The target is a thiamine pyrophosphate-binding protein from Solirubrobacter, or possibly one domain of it.

Target sequence: MSWQHELADAFVDAGVEVAAWVPDKRLAPIGERLVARGLTLRTLTREEECFGYAAGYRAAGGMPLVLLQCSGLGNSLNAIGSLVIPYGFGFPAVLSMRGTLGERNPSQMPLGRTTAGILDLLGVQPFSLAAGGDAARMARGAVATAEGARVLAPIILESALELT

Starting minibinder, the first template: RRRRRRRRERALEVIQKMSLGDARQLAGYLLWTIQRFLDSNGDEDEVDREEAEEAAEDLERLQNSPNFREELADVIARIR

Every structure and every outcome described here is computed by a prediction model; nothing has been measured in an assay.

Start with R7N/D22E. R7 sits in helix 1 of the binder and packs on the target's A60; D22, in helix 2, packs on and hydrogen-bonds to the target's Y87. What happens when one side chain is shortened and the other lengthened?

Prediction: strongly deleterious, so the template stays as it is. The variant's pose is too uncertain to read new contacts from. One possible reason is that N7 is shorter than R and offers less to pack against A60, but the two mutations can't be separated.

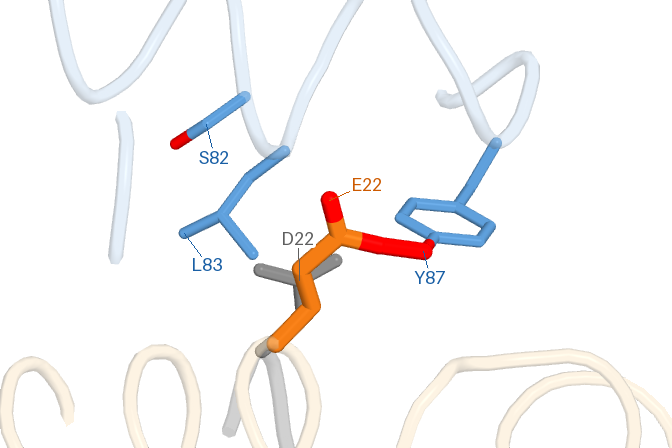
Close-up of D22E, with the old side chain gray, the new one orange and the target's S82, L83 and Y87 blue. Here and below, any dashes link polar atoms that lie close in one sampled model; only those that persist from model to model count as bonds in the text.

Next comes K17E/Y29R. K17 lies at the edge of the interface, in helix 1. Y29, in helix 2, hydrogen-bonds to the target's E48 and packs on E48, E49, G52, A79 and L83. Can a positive charge replace that aromatic ring?

Prediction: this variant ranks worse, and the template is kept. R29 gains a salt bridge with E48 and a hydrogen bond to N78, yet packs only on G52 and A79. Position 17 grazes Y87 before and after. The new charge pairing probably doesn't repay the lost aromatic packing, though K17E may contribute.

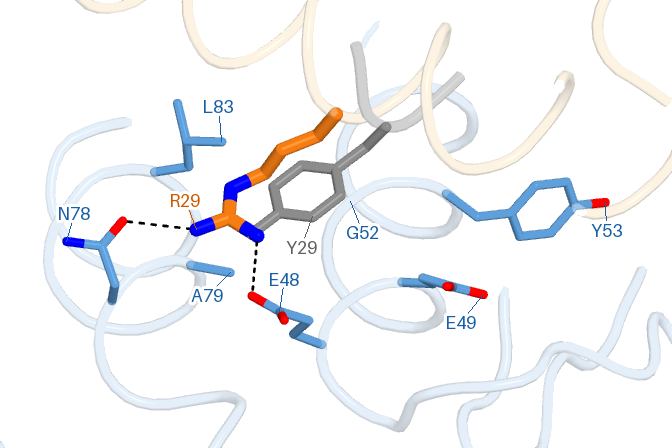
Close-up of Y29R beside the target's E48, E49, G52, Y53, N78, A79 and L83.

Y29F/I76K keeps the ring at 29 but removes its hydroxyl, and puts a charge at 76, a helix 4 position where I packs on the target's A60. How does the pair fare?

Prediction: it is far inferior to the template, which stands. The complex is not placed with confidence, so the new contacts are unknown. A charged K facing the small, nonpolar A60 is a plausible culprit, but this variant alone can't show it.

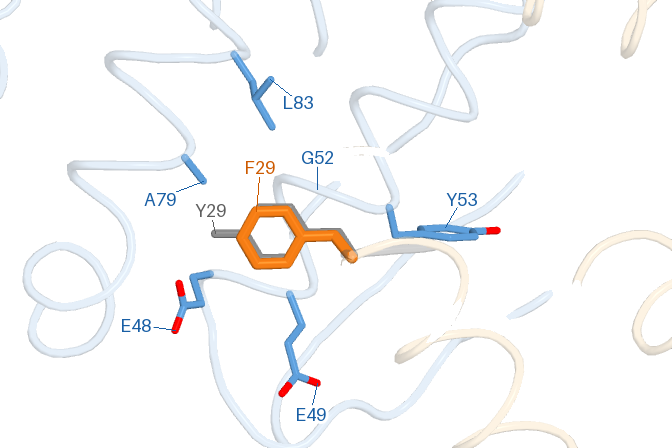
Y29F laid onto the earlier design's pose, near the target's E48, E49, G52, Y53, A79 and L83.

Now R10Y/R80H. R10, in helix 1, packs on the target's A60. R80, in the loop at the binder's C-terminal end, uses its backbone to hydrogen-bond to R42 and Y53. Do two ring-bearing side chains suit these places?

Prediction: the variant is expected to bind more weakly, and the template remains. Y10 spreads over A59, A60 and G61, and H80 packs on Y53, G56, Y57 and A60, but the backbone hydrogen bonds at 80 disappear and I79 lets go of Y53. Losing those bonds may outweigh the added packing.

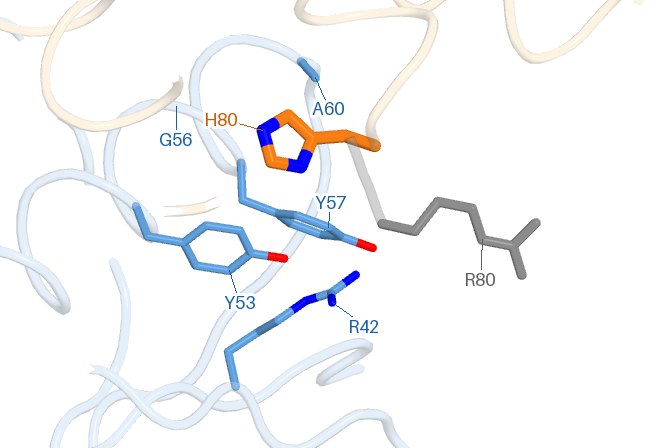
Close-up of R80H with the target's R42, Y53, G56, Y57 and A60.

In A11V/Q25E, the first mutation enlarges a small helix 1 residue whose backbone hydrogen-bonds to the backbone of the target's A59. The second gives a negative charge to a helix 2 residue that hydrogen-bonds to S82 and packs on L83. Better or worse?

Prediction: much worse; the template holds. V11 packs on A60 but the backbone bond to A59 is gone, and nearby R10 and V14 lose packing too. E25 keeps S82 and adds N78, while giving up L83. The bulkier V may crowd a close backbone contact, though the pairing leaves this unproven.

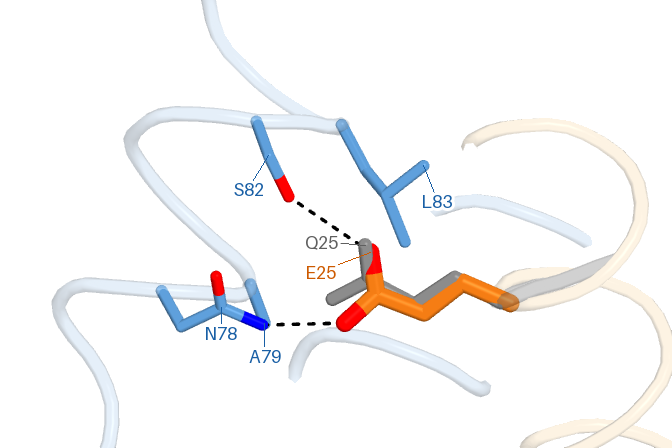
Close-up of Q25E with the target's N78, A79, S82 and L83.

R10Q/Y29F is a gentler pair: a neutral polar side chain at 10, and the hydroxyl removed at 29. Is so little change noticed?

Prediction: yes, binding is impaired, and the template is unchanged. Q10 still packs on A60, and F29 still packs on E48, E49, G52, A79 and L83. The contact that vanishes is the hydrogen bond to E48, which suggests the hydroxyl matters, although the charge lost at 10 could also play a part.

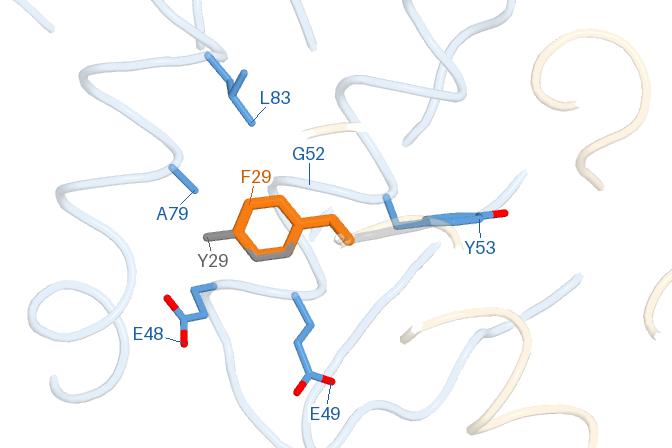
Close-up of Y29F with the target's E48, E49, G52, Y53, A79 and L83.

A11Y/I76F places two large aromatic rings where the binder's helices 1 and 4 meet the target's A59 and A60. Is there room?

Prediction: the variant is strongly deleterious, and the template stays. No trustworthy pose emerges, so the contacts can't be compared. Bulk is the likely problem, but which ring causes more trouble is unknown.

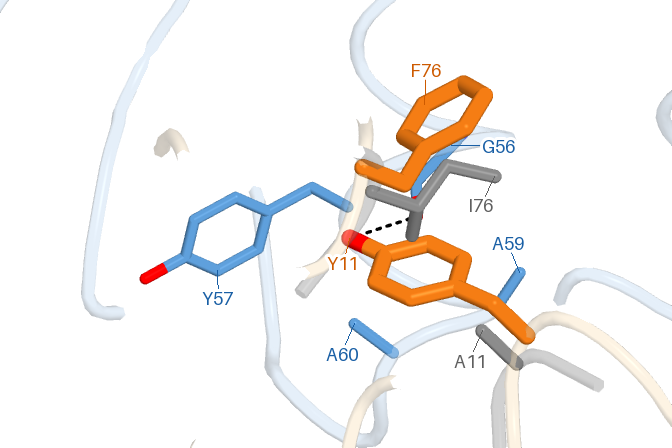
Close-up of A11Y and I76F with the target's G56, Y57, A59 and A60.

Y29D/R80Y brings a short, negatively charged side chain to 29 and an aromatic one to the terminal loop. What does the target make of it?

Prediction: far weaker binding, with no change of template. Again the pose is unreliable. D29 would sit where the template's Y29 meets the target's E48 and E49, so like charges probably repel; R80Y may add to the harm.

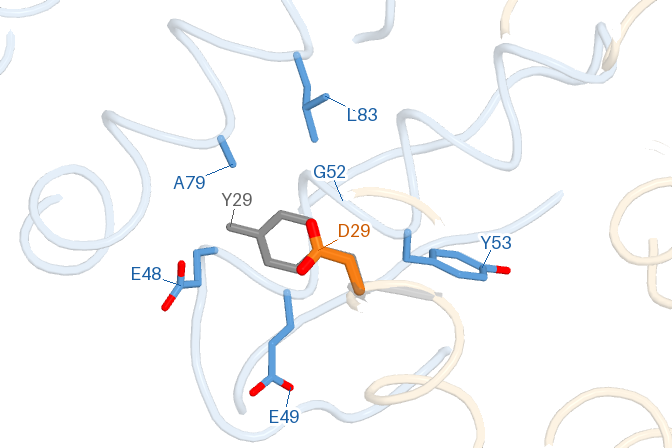
Y29D laid onto the earlier design's pose, near the target's E48, E49, G52, Y53, A79 and L83.

R3S/Y29R returns to R at 29 and removes the helix 1 side chain that forms a salt bridge with the target's E17. Does a different partner change the result?

Prediction: this variant is inferior too, and the template persists. S3 makes no steady contact, so the E17 salt bridge is lost. R29 again pairs with E48 and reaches N78 while packing on less. An uncharged S can't replace the salt bridge, which may add to the cost at 29.

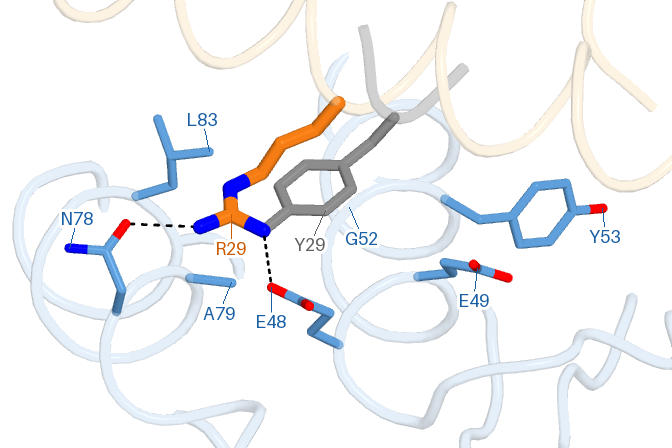
Close-up of Y29R with the target's E48, E49, G52, Y53, N78, A79 and L83.

L30A/F37Y touches two helix 2 residues at the margin: L30 lightly meets the target's G52, Y53 and G56, and F37 grazes R42. Does trimming one and adding a hydroxyl to the other matter?

Prediction: the pair ranks worse, leaving the template in place. A30 has no steady contact, Y37 still only grazes R42, and I76 shifts from A60 to G56. The smaller A probably gives up useful nonpolar surface, though F37Y is not ruled out.

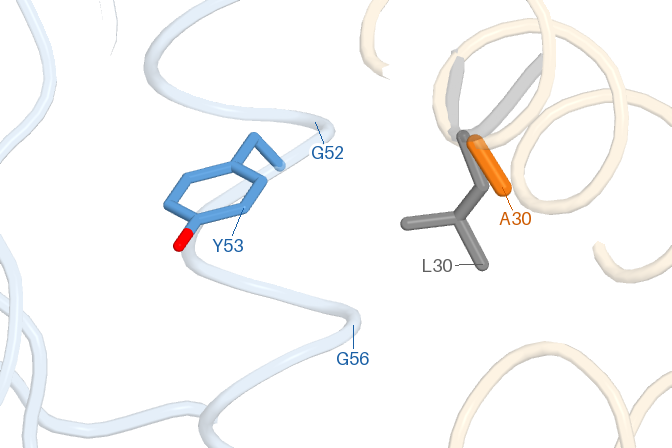
Close-up of L30A with the target's G52, Y53 and G56.

R10E/R36K reverses the charge at 10 and keeps it at 36, where R in helix 2 packs on the target's L44 and T45, hydrogen-bonds to T45 and forms a salt bridge with E49. How costly is that?

Prediction: very costly; the template is retained. Yet E10 still packs on A60, and K36 keeps L44, the T45 hydrogen bond and the E49 salt bridge. Only the packing on T45, and V14's on A59, are lost. These contacts don't explain so large a drop.

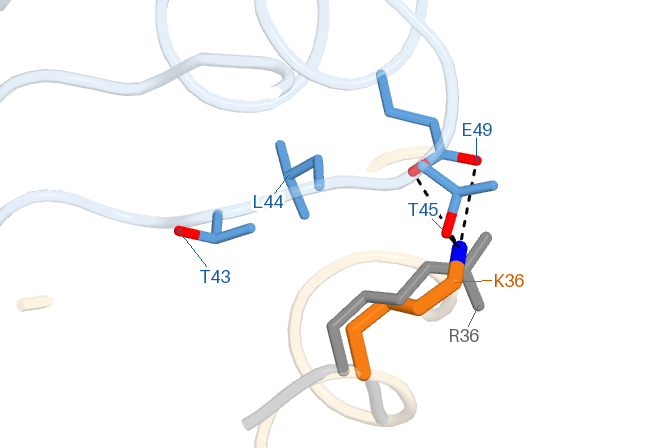
Close-up of R36K with the target's T43, L44, T45 and E49.

T33A/I79L works on two residues that pack on the target's Y53: T33, in helix 2, which also meets L44, and I79, in the terminal loop. Does this reshuffling help?

Prediction: it is beneficial, and the variant becomes the new template. A33 keeps L44 and Y53, while L79 moves to G56 and Y57. Q25 gains a hydrogen bond to N78, F37 now packs on R42, and Y29 loses E49. Removing a polar hydroxyl from a packed spot may help, but the credit is shared.

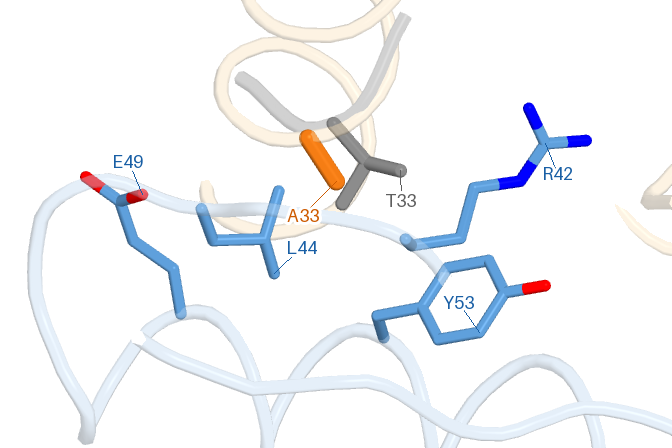
Close-up of T33A with the target's R42, L44, E49 and Y53.

On that template, Q25E/A52H retries E at 25, where Q now hydrogen-bonds to the target's N78 and S82 and packs on L83. It also adds H in helix 3, where A52 has no steady contact. What now?

Prediction: the variant ranks better and is carried forward. E25 keeps both hydrogen bonds and loses L83; H52 just grazes R42. A carboxylate evidently can serve these polar partners, so E25 need not be harmful in itself, but its share of the gain is unknown.

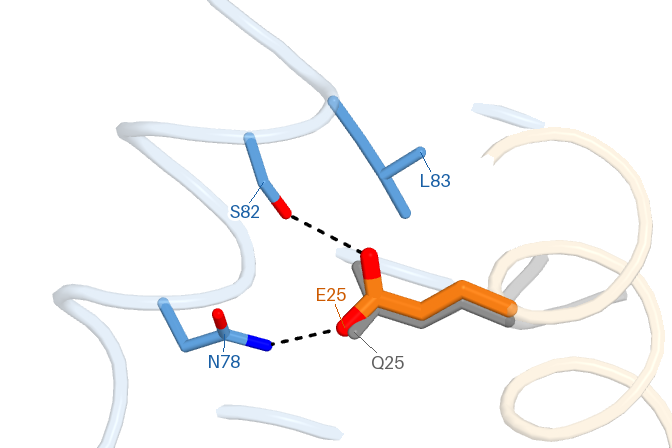
Close-up of Q25E with the target's N78, S82 and L83.

D22H/R36S, built on the updated template, swaps an acid for an aromatic ring near the target's Y87, and a long charged side chain for a small polar one near L44, T45 and E49. Gain or loss?

Prediction: binding is improved, and this becomes the template. H22 keeps Y87 and also packs on L83. S36 trades the E49 salt bridge for a hydrogen bond, keeping L44 and the bond to T45. L30 now packs on Y53 and G56, and S40 hydrogen-bonds to the backbone of T43. The ring at 22 probably offers more packing surface than D, though R36S may share the credit.

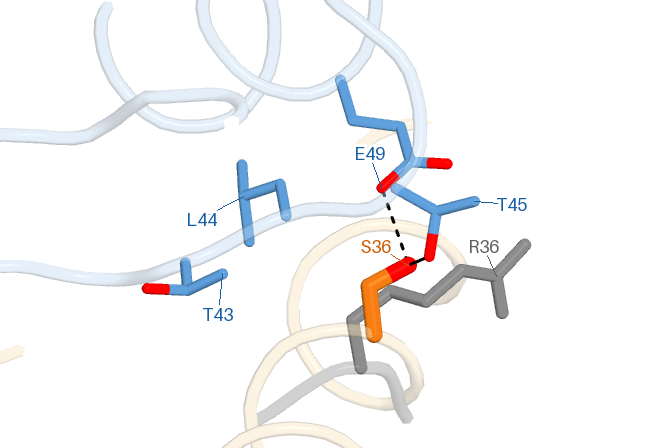
Close-up of R36S with the target's T43, L44, T45 and E49.

R7L/A33V tries a nonpolar side chain at 7 and a larger one at 33, which currently packs on the target's L44. Does more nonpolar character pay?

Prediction: no, the variant is far worse, and the template stands. V33 actually touches more, reaching L44, E49 and Y53, but L7 hardly meets A60, and R3 loses its salt bridge with E17 even as R80 gains one. L, like N earlier, is shorter than R, which may explain the weak contact at 7.

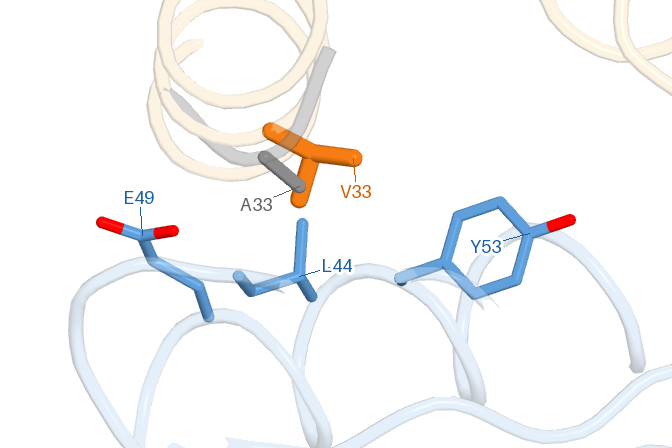
Close-up of A33V with the target's L44, E49 and Y53.

V14A/E25L trims a helix 1 residue that packs on the target's A59 and F89, and replaces the acid at 25 with a nonpolar side chain. Where does the balance fall?

Prediction: neutral, so the template is not replaced. A14 keeps F89 but loses A59. L25 gives up the hydrogen bonds to N78 and S82 and packs on L83 instead. Nonpolar packing may roughly offset the lost polar contacts.

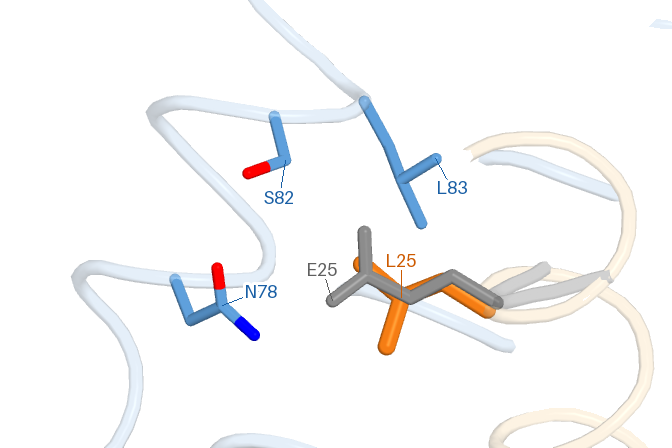
Close-up of E25L with the target's N78, S82 and L83.

The best design is therefore the template carrying T33A/I79L, Q25E/A52H and D22H/R36S, predicted to be far superior to the starting minibinder: RRRRRRRRERALEVIQKMSLGHARELAGYLLWAIQSFLDSNGDEDEVDREEHEEAAEDLERLQNSPNFREELADVIARLR

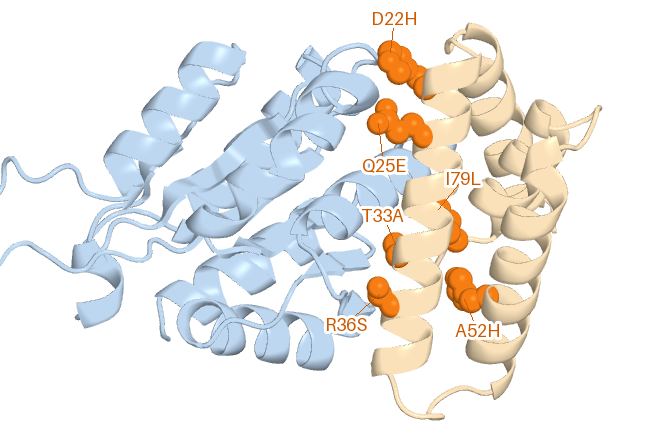
The whole final complex, with the target pale blue, the binder pale orange and the side chains that differ from the start shown as orange spheres.

What does this target want from a binder? The predictions favor Y at 29 above all: F, R and D all rank worse there, always alongside another mutation. It combines a ring for G52, A79 and L83 with a hydroxyl near E48. Opposite A59 and A60, they favor keeping A11 small, I76 nonpolar but not larger, and R at 7 and 10; every replacement tried at these positions sits in a losing pair. R3 suits the acidic E17, and L30 suits Y53 and G56.

Elsewhere there is more freedom. Position 25 accepts E or L, position 36 can be a small polar S, and H22 serves Y87 and L83. A33 and L79 arrive together in a winning pair, so their separate worth is open. The predictions advise against negative charge near E48 and E49, bulk against A59, and disturbing the terminal backbone's bonds to R42 and Y53. More contacts alone are no guarantee of a better design.